Client: The target is a carbamoyl-phosphate synthase L subunit-like protein from Pseudomonadota, possibly just one domain of it.

Its sequence is: MFEKIVIANRGAIACRILRTLRTLDVTGVAIYAEADRASRHVSEATVAHALGDGPASATYLDTAKTLEIARHEGVQAIHPGYGFLSENAAFGEACEAAGIAFIGPTPTQLRAFGLKHGTRHRRTTGRADARRHRPAR

The starting design, a 63-residue minibinder, is: MDEEEEEEEEEEDKEEKRLIKEYRRWAERLKSSGGSSSDYRELLKIFLQISTLEYKEIAEEEE

Predicted complex (target, then binder):
Amino acid sequence: MFEKIVIANRGAIACRILRTLRTLDVTGVAIYAEADRASRHVSEATVAHALGDGPASATYLDTAKTLEIARHEGVQAIHPGYGFLSENAAFGEACEAAGIAFIGPTPTQLRAFGLKHGTRHRRTTGRADARRHRPAR
Amino acid sequence: MDEEEEEEEEEEDKEEKRLIKEYRRWAERLKSSGGSSSDYRELLKIFLQISTLEYKEIAEEEE
Repeated sequence: MFEKIVIANRGAIACRILRTLRTLDVTGVAIYAEADRASRHVSEATVAHALGDGPASATYLDTAKTLEIARHEGVQAIHPGYGFLSENAAFGEACEAAGIAFIGPTPTQLRAFGLKHGTRHRRTTGRADARRHRPAR
Repeated sequence: MDEEEEEEEEEEDKEEKRLIKEYRRWAERLKSSGGSSSDYRELLKIFLQISTLEYKEIAEEEE
């Protein structure tokens, strides 16, 4: 059972996730850049950790800081919301390597989107629907 | 009353409430039976489904 989760985001998405966590009796840990210290997601979280000063690339996108906070708090999972780290396959892998669940697509799924070659769209999409295919499984 | 406005939020709000109820049923089962790894996986699946609705609601504003 999840007891504590880091929300690796800010603003409306972080507040929305916090509301769900409260409903499920899960403690939400917020993170924030200094410019966002007075933001609603920080005041609404049970626990909040500062990322320091800087742009998103030095704060919300800093995977090492996020994992450090997650380990410090002993969380079972990280919820990246959308944007920021939510599509970062390497971050998803780092979470799994640390024994922390990444709430989102698997790293394999994220790499497929990022490589452009996971599933290449072609003009045949008009016919491909007939392919209710079976994976080799 | 505000219930009519909740229906204007379409079927997603209904689906979320159903998923929360299902999550709570599984969580109670886990507590009373001592739980198993398969029960934990069911809780995770439901949690991820709820998270997908959260994304969808906000992503539609980002189109």

What is the site like?

Consultant: It spans a helical stretch from target A12 to L24, strand residues I5 and H79, and loops that include F2, Y82 and I103. The starting design has no reliably predicted position on the target. All structures and binding effects here are computed, and none has been tested experimentally.

Client: If Y40R/S51R were adopted, would it be worth keeping?

Consultant: Yes, predicted binding improves, and this design becomes the parent sequence. Both substitutions lie in the binder's second helix, and the binder now takes a defined position. Its R51 rests against target H79, I103 and G104 and hydrogen-bonds to the backbone of G81 and I103, while its R40 only grazes target M1. Arginine can reach backbone carbonyls that serine cannot, a plausible advantage, though neither substitution is tested alone.

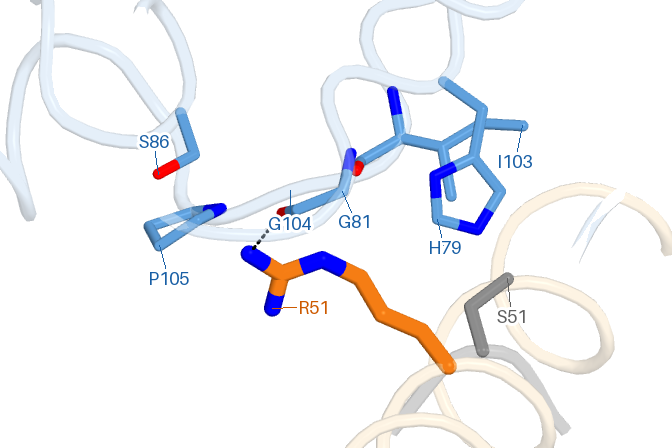
S51R is shown near target H79, G81, I103 and G104, with the old side chain gray, the new one orange and target residues blue. Each close-up shows one of several predicted models, with close polar atoms joined by dashes; the description keeps to bonds found in a majority of the models.

Client: Good or bad for binding: L30F/R40H/I50R/I58L?

Consultant: Very bad, by prediction. In the parent sequence, L30 in the first helix meets target M1. In the second, R40 brushes that same methionine, I50 meets target T20, and I58 nestles among target A12, I13, R16 and Y82. The new design has no dependable placement, and the blame cannot be divided among its substitutions.

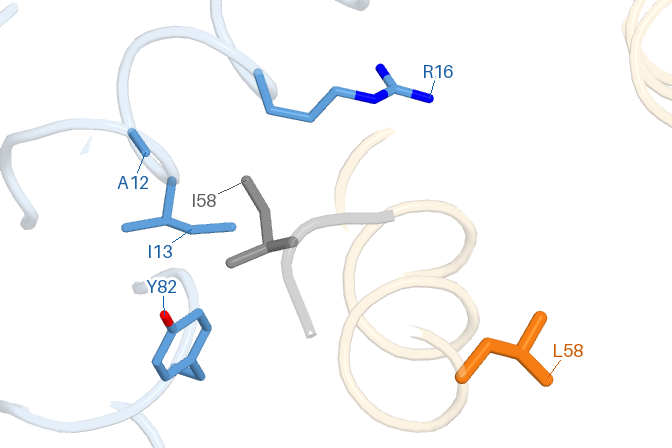
I58L is overlaid on the parent's pose beside target A12, I13, R16 and Y82.

Client: How should L30K rank against the parent sequence?

Consultant: Far below it in predicted binding. Binder L30 lies against target M1, and with lysine there, no convincing complex emerges. A charged tip is probably a poor replacement for leucine next to a greasy methionine.

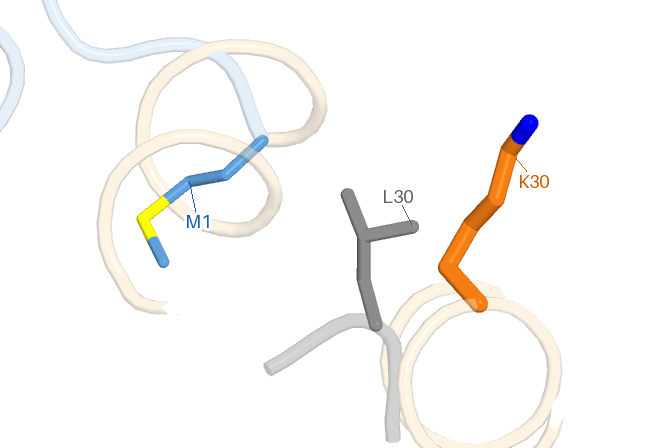
L30K is overlaid on the parent's pose beside target M1.

Client: Would F47Y be worth keeping?

Consultant: No, modeled binding declines sharply. F47, in the binder's second helix, sits among target F2, I5, L21, L24 and I103, all hydrophobic. Tyrosine adds only a hydroxyl, yet the binder's placement becomes uncertain. The pocket likely lacks either room or a hydrogen-bond partner for that group.

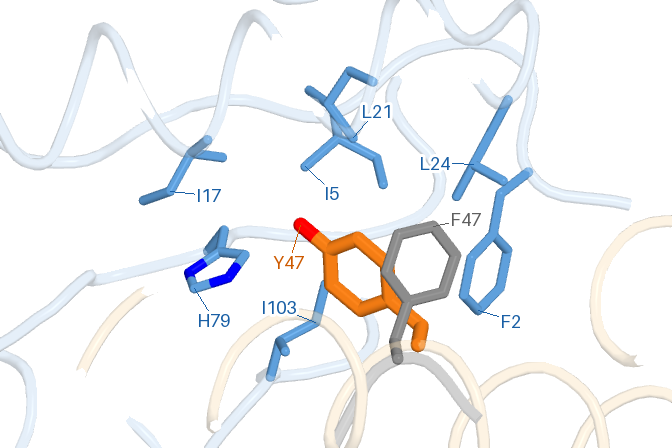
F47Y is overlaid on the parent's pose among target F2, I5, L21, L24 and I103.

Client: Is E54D/I58F good or bad for binding?

Consultant: Bad, the prediction says. In the second helix, binder E54 leans on target R16 and I17 and hydrogen-bonds to T20 and H79, while binder I58 fits beside target A12 and I13. Aspartate shortens the first side chain and phenylalanine enlarges the second. Either could spoil the fit, but this design gives no trustworthy arrangement to inspect.

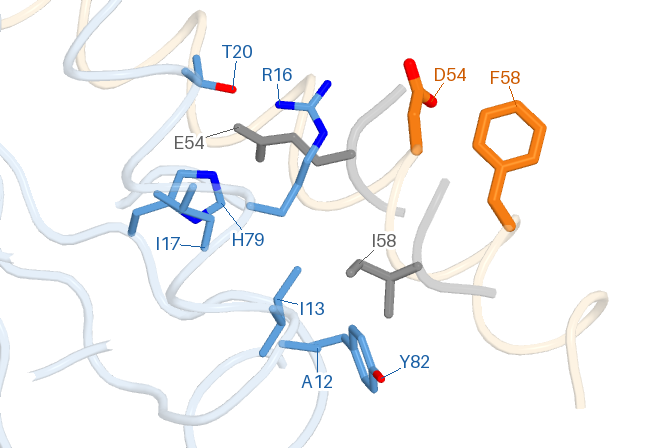
E54D/I58F is overlaid on the parent's pose near target I13, R16, T20, H79 and Y82.

Client: Where does K31W rank against the parent sequence?

Consultant: Far below, in computed binding. Binder K31, in the first helix, touches target M1, and with tryptophan there is no clear binding mode. The rigid rings may be too bulky where a flexible chain fits, though that contact alone hardly explains so large a drop.

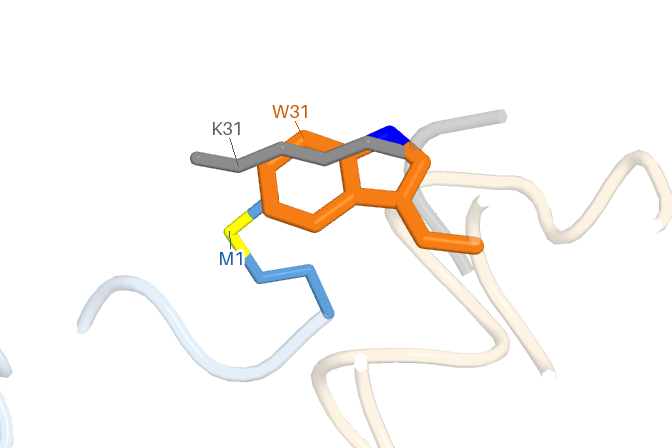
K31W is overlaid on the parent's pose next to target M1.

Client: If A27K/L44F/Y55E/E57L were adopted, would it be worth keeping?

Consultant: No, binding is expected to decline. In the parent sequence, A27 skims target M1, L44 meets target I103, Y55 meets target Y82, and E57 forms salt bridges with target R16 and R19. The substitutions add bulk, remove an aromatic ring and redistribute charge, and the binder cannot be placed reliably. Any of them could contribute.

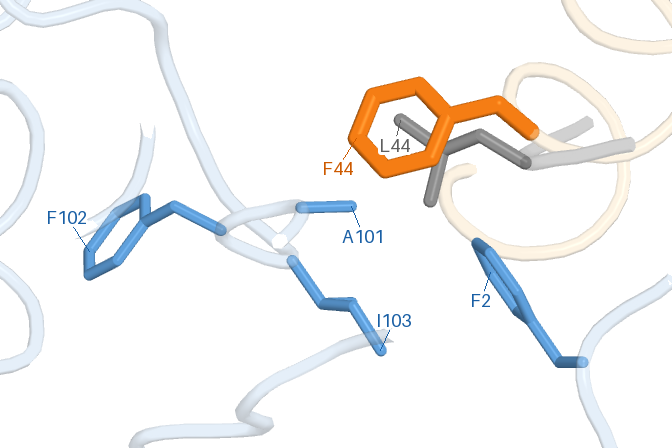
L44F is shown with target F2, A101, F102 and I103.

Client: Good or bad: L30M/L44F/E54L/E62Y?

Consultant: Very bad for predicted binding. Leucine cannot make binder E54's hydrogen bonds to target T20 and H79. The design also replaces binder E62, which hydrogen-bonds to target Y82, and reshapes the side chains facing target M1 and I103. No credible complex results; lost polar bonds are one possible reason.

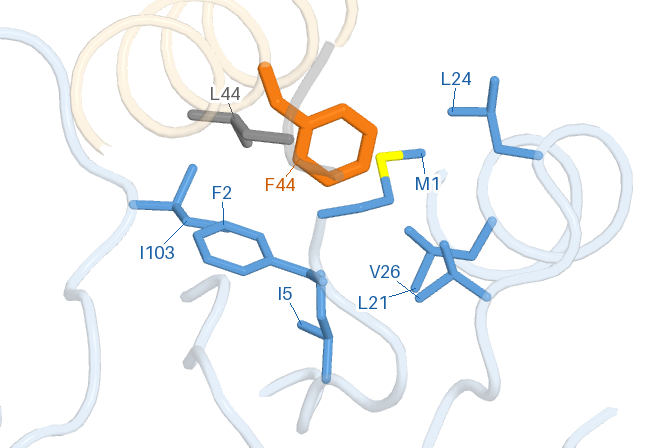
L44F is shown with target F2, I5, L21, L24 and I103.

Client: How should A27R/E42M/L48I/A59L be ranked?

Consultant: Above the parent sequence in modeled binding, so all four carry forward. Where binder A27 hardly reaches target M1, arginine lies against it and hydrogen-bonds to the backbone of target L24. Binder I48 retains leucine's contacts with target I103 and G104, while binder M42 and L59 make no lasting contact. Elsewhere, binder L43 gains target F2 and binder L44 gains target A101, though binder I50 eases off target T20. Arginine's reach may help, but its share is not isolated.

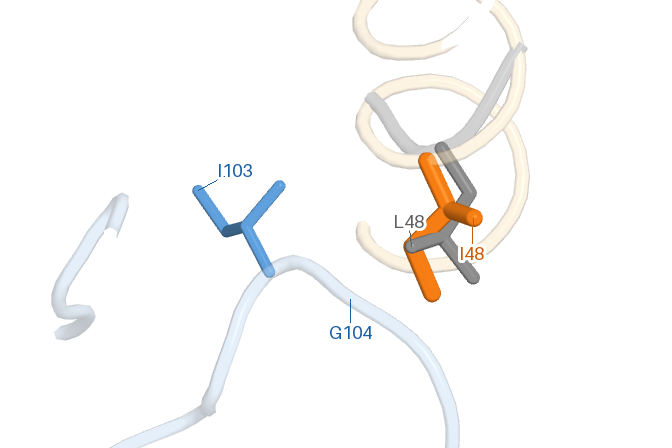
L48I is shown beside target I103 and G104.

Client: Would K31E be worth adopting?

Consultant: Yes, predicted binding improves, and it joins the parent sequence. Binder K31 touches target M1, whereas the glutamate has no consistent partner in this design, and binder F47 also loses contact with target L21. The contacts do not explain the gain.

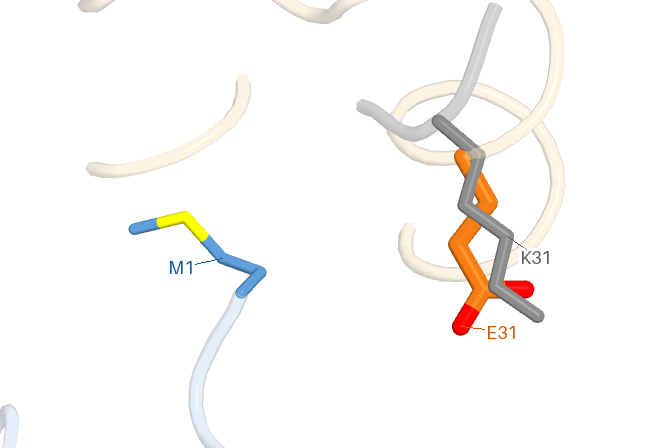
K31E is shown beside target M1.

Client: Is I50K/E54D/Y55A/I58K good or bad?

Consultant: Very bad, as modeled. Binder I50 lightly touches target T20 and L24, and binder I58 occupies a largely nonpolar patch next to target R16, so lysines bring positive charge toward an arginine-bearing helix. Meanwhile, binder E54 is shortened and Y55 loses the ring that meets target Y82. The binder has no settled position, perhaps for several of these reasons.

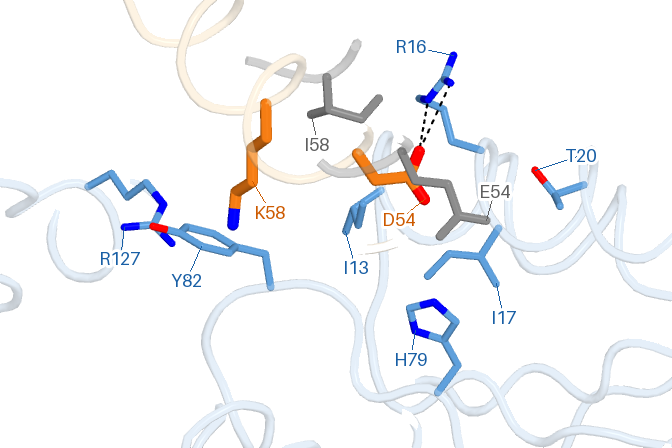
E54D/I58K is shown with target I13, R16, T20, H79 and Y82.

Client: How does E57L alone rank against the parent sequence?

Consultant: Far below it in expected binding. Binder E57 pairs with target R16 and R19, but leucine forms no salt bridge and scarcely reaches R16. Binder E54 also loses target I17 and H79, and binder E16 trades its bridge to target R16 for a hydrogen bond to T20. A new bridge from binder E61 to target R16 does not compensate, suggesting that the acid needs to sit at position 57.

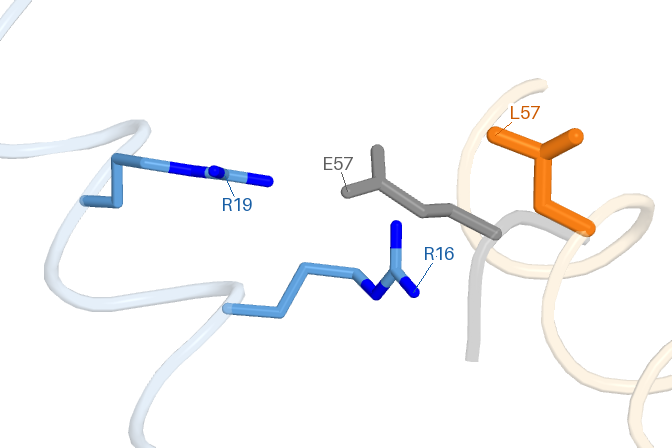
E57L is shown with target R16 and R19.

Client: Would I58F be worth keeping by itself?

Consultant: No, computed binding declines. Phenylalanine still meets target A12 and I13 but gives up isoleucine's contacts with R16 and Y82, and binder E62 loses its hydrogen bond to target Y82. Shape seems to matter here as well as hydrophobicity: the larger, flat ring engages less of the patch.

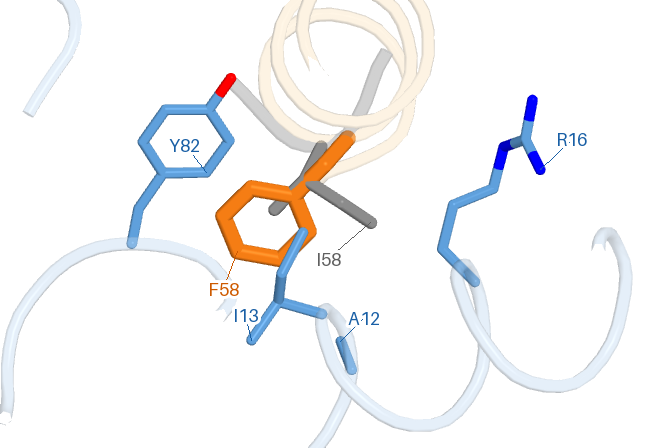
I58F is shown among target A12, I13, R16 and Y82.

Client: Good or bad for binding: E54D alone?

Consultant: Very bad, by prediction. Aspartate keeps the hydrogen bond to target T20 and even gains a salt bridge with R16, but it loses the I17 contact and the H79 hydrogen bond. Binder E57 also loses its bridge to target R19. Since the charge is unchanged, glutamate's extra carbon probably supplies essential reach.

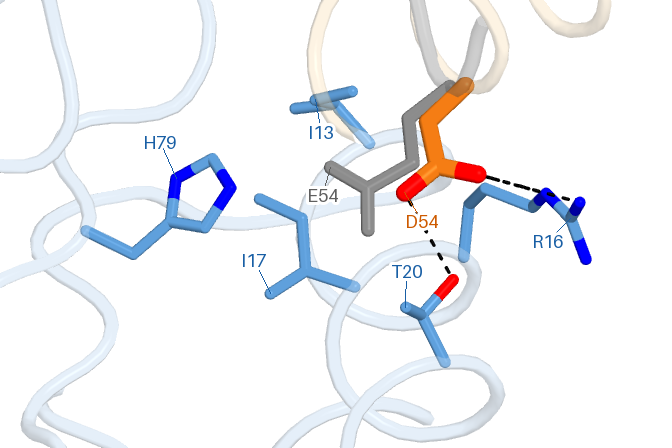
E54D is shown with target R16, I17, T20 and H79.

Client: Where should L30M/R40F/R51H/I58R rank?

Consultant: Far below the parent sequence in predicted binding. Binder L30 and R40 rest on target M1 and F2 respectively, but after these substitutions no placement is convincing. Histidine is probably too short to copy binder R51's bonds to the backbone of target G81 and I103, and arginine at 58 may repel target R16. Neither idea is tested separately.

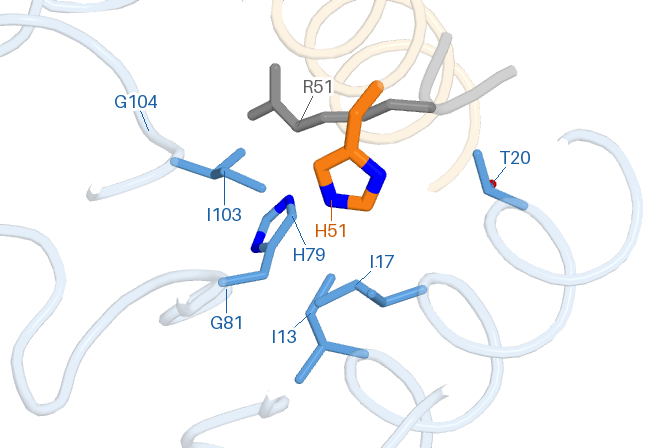
R51H is shown with target H79, G81, I103 and G104.

Client: If I20Q/L30M/I48N/Y55F were adopted, would it be worth keeping?

Consultant: No, modeled binding falls steeply. Binder Q20, in the first helix, still meets target T23 and L24, and binder M30 and F55 retain target M1 and Y82 respectively. Binder N48 gains a hydrogen bond to target G104's backbone but leaves I103. Elsewhere, binder L43 loses target F2, binder R51 its bond to target I103, and binder I58 its contact with target A12. Putting polar amides against hydrophobic surfaces may be costly even where contacts persist, though the effects cannot be separated.

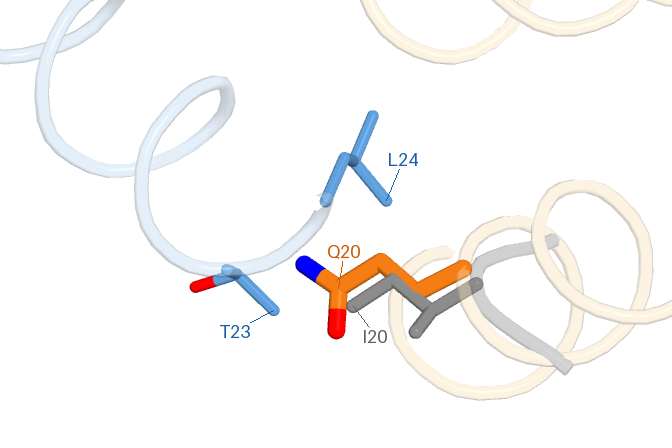
I20Q is shown beside target T23 and L24.

Client: Is Y23K/R27E/R51H/Y55F good or bad?

Consultant: Very bad for computed binding. Binder Y23 covers target L24, and binder R27 now lightly touches target L24 and D25. Lysine removes that aromatic cover, glutamate may repel target D25, and histidine puts binder R51's backbone bonds at risk, while binder Y55 loses its hydroxyl near target Y82. Without a reliable complex, the cause stays open.

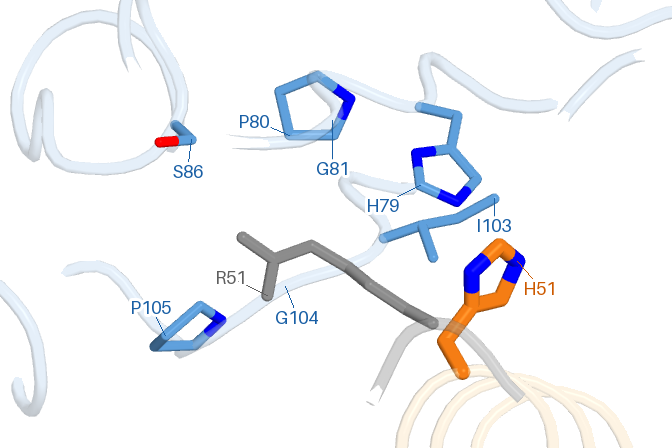
R51H is overlaid on the parent's pose near target H79, G81, I103 and G104.

Client: How should Y55I rank against the parent sequence?

Consultant: Above it in predicted binding, so it is kept. Isoleucine in this second-helix position rests on target Y82 as tyrosine does, so that contact apparently needs no aromatic ring. Farther away, binder R40 gains a hydrogen bond to the backbone of target Q76. The smaller side chain may let the helix seat better.

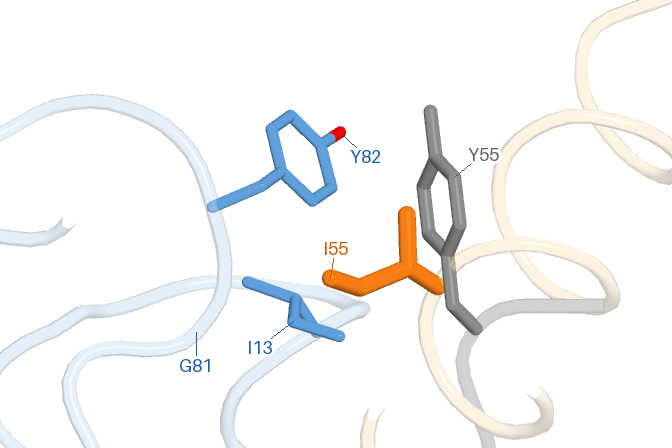
Y55I is shown with target I13, G81 and Y82.

Client: Which design comes out best overall?

Consultant: The one carrying A27R/K31E/Y40R/E42M/L48I/S51R/Y55I/A59L. It is predicted to bind far better than the start, with a confidently modeled interface.

Its sequence is: MDEEEEEEEEEEDKEEKRLIKEYRRWRERLESSGGSSSDRRMLLKIFIQIRTLEIKEILEEEE

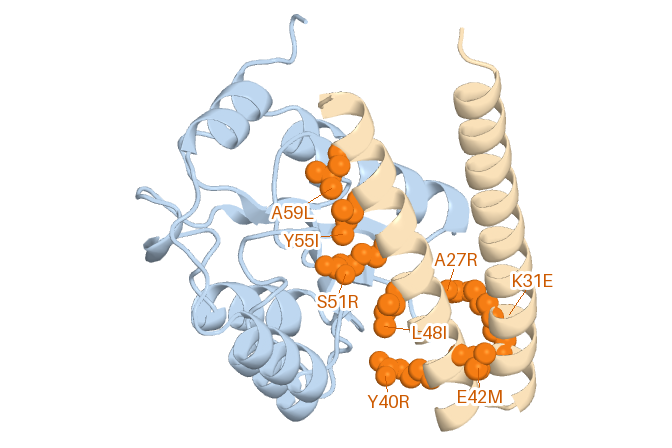
The whole final complex is shown with the target pale blue, the binder pale orange and side chains that differ from the start as orange spheres.

Client: What does this target want from a binder?

Consultant: The predictions favor an interface carried mainly by the binder's second helix. It places phenylalanine at 47 among target F2, I5, L24 and I103, and arginine at 51 against the backbone of target G81 and I103. Glutamate at 54 reaches target T20 and H79, and glutamate at 57 pairs with target R16 and R19. Isoleucines at 55 and 58 meet target Y82, the latter also fitting against A12 and I13.

Supporting contacts come from binder I20 and Y23 on target L24, binder R27 and L30 on target M1, and binder L43, L44 and I48 around target F2 and I103. In the final model, binder E31 also touches target M1, and binder L59 touches target Y82.

The predictions argue against lysine at binder position 30, tryptophan at 31, an added hydroxyl at 47, a shorter acid at 54, leucine in place of the acid at 57, and phenylalanine at 58.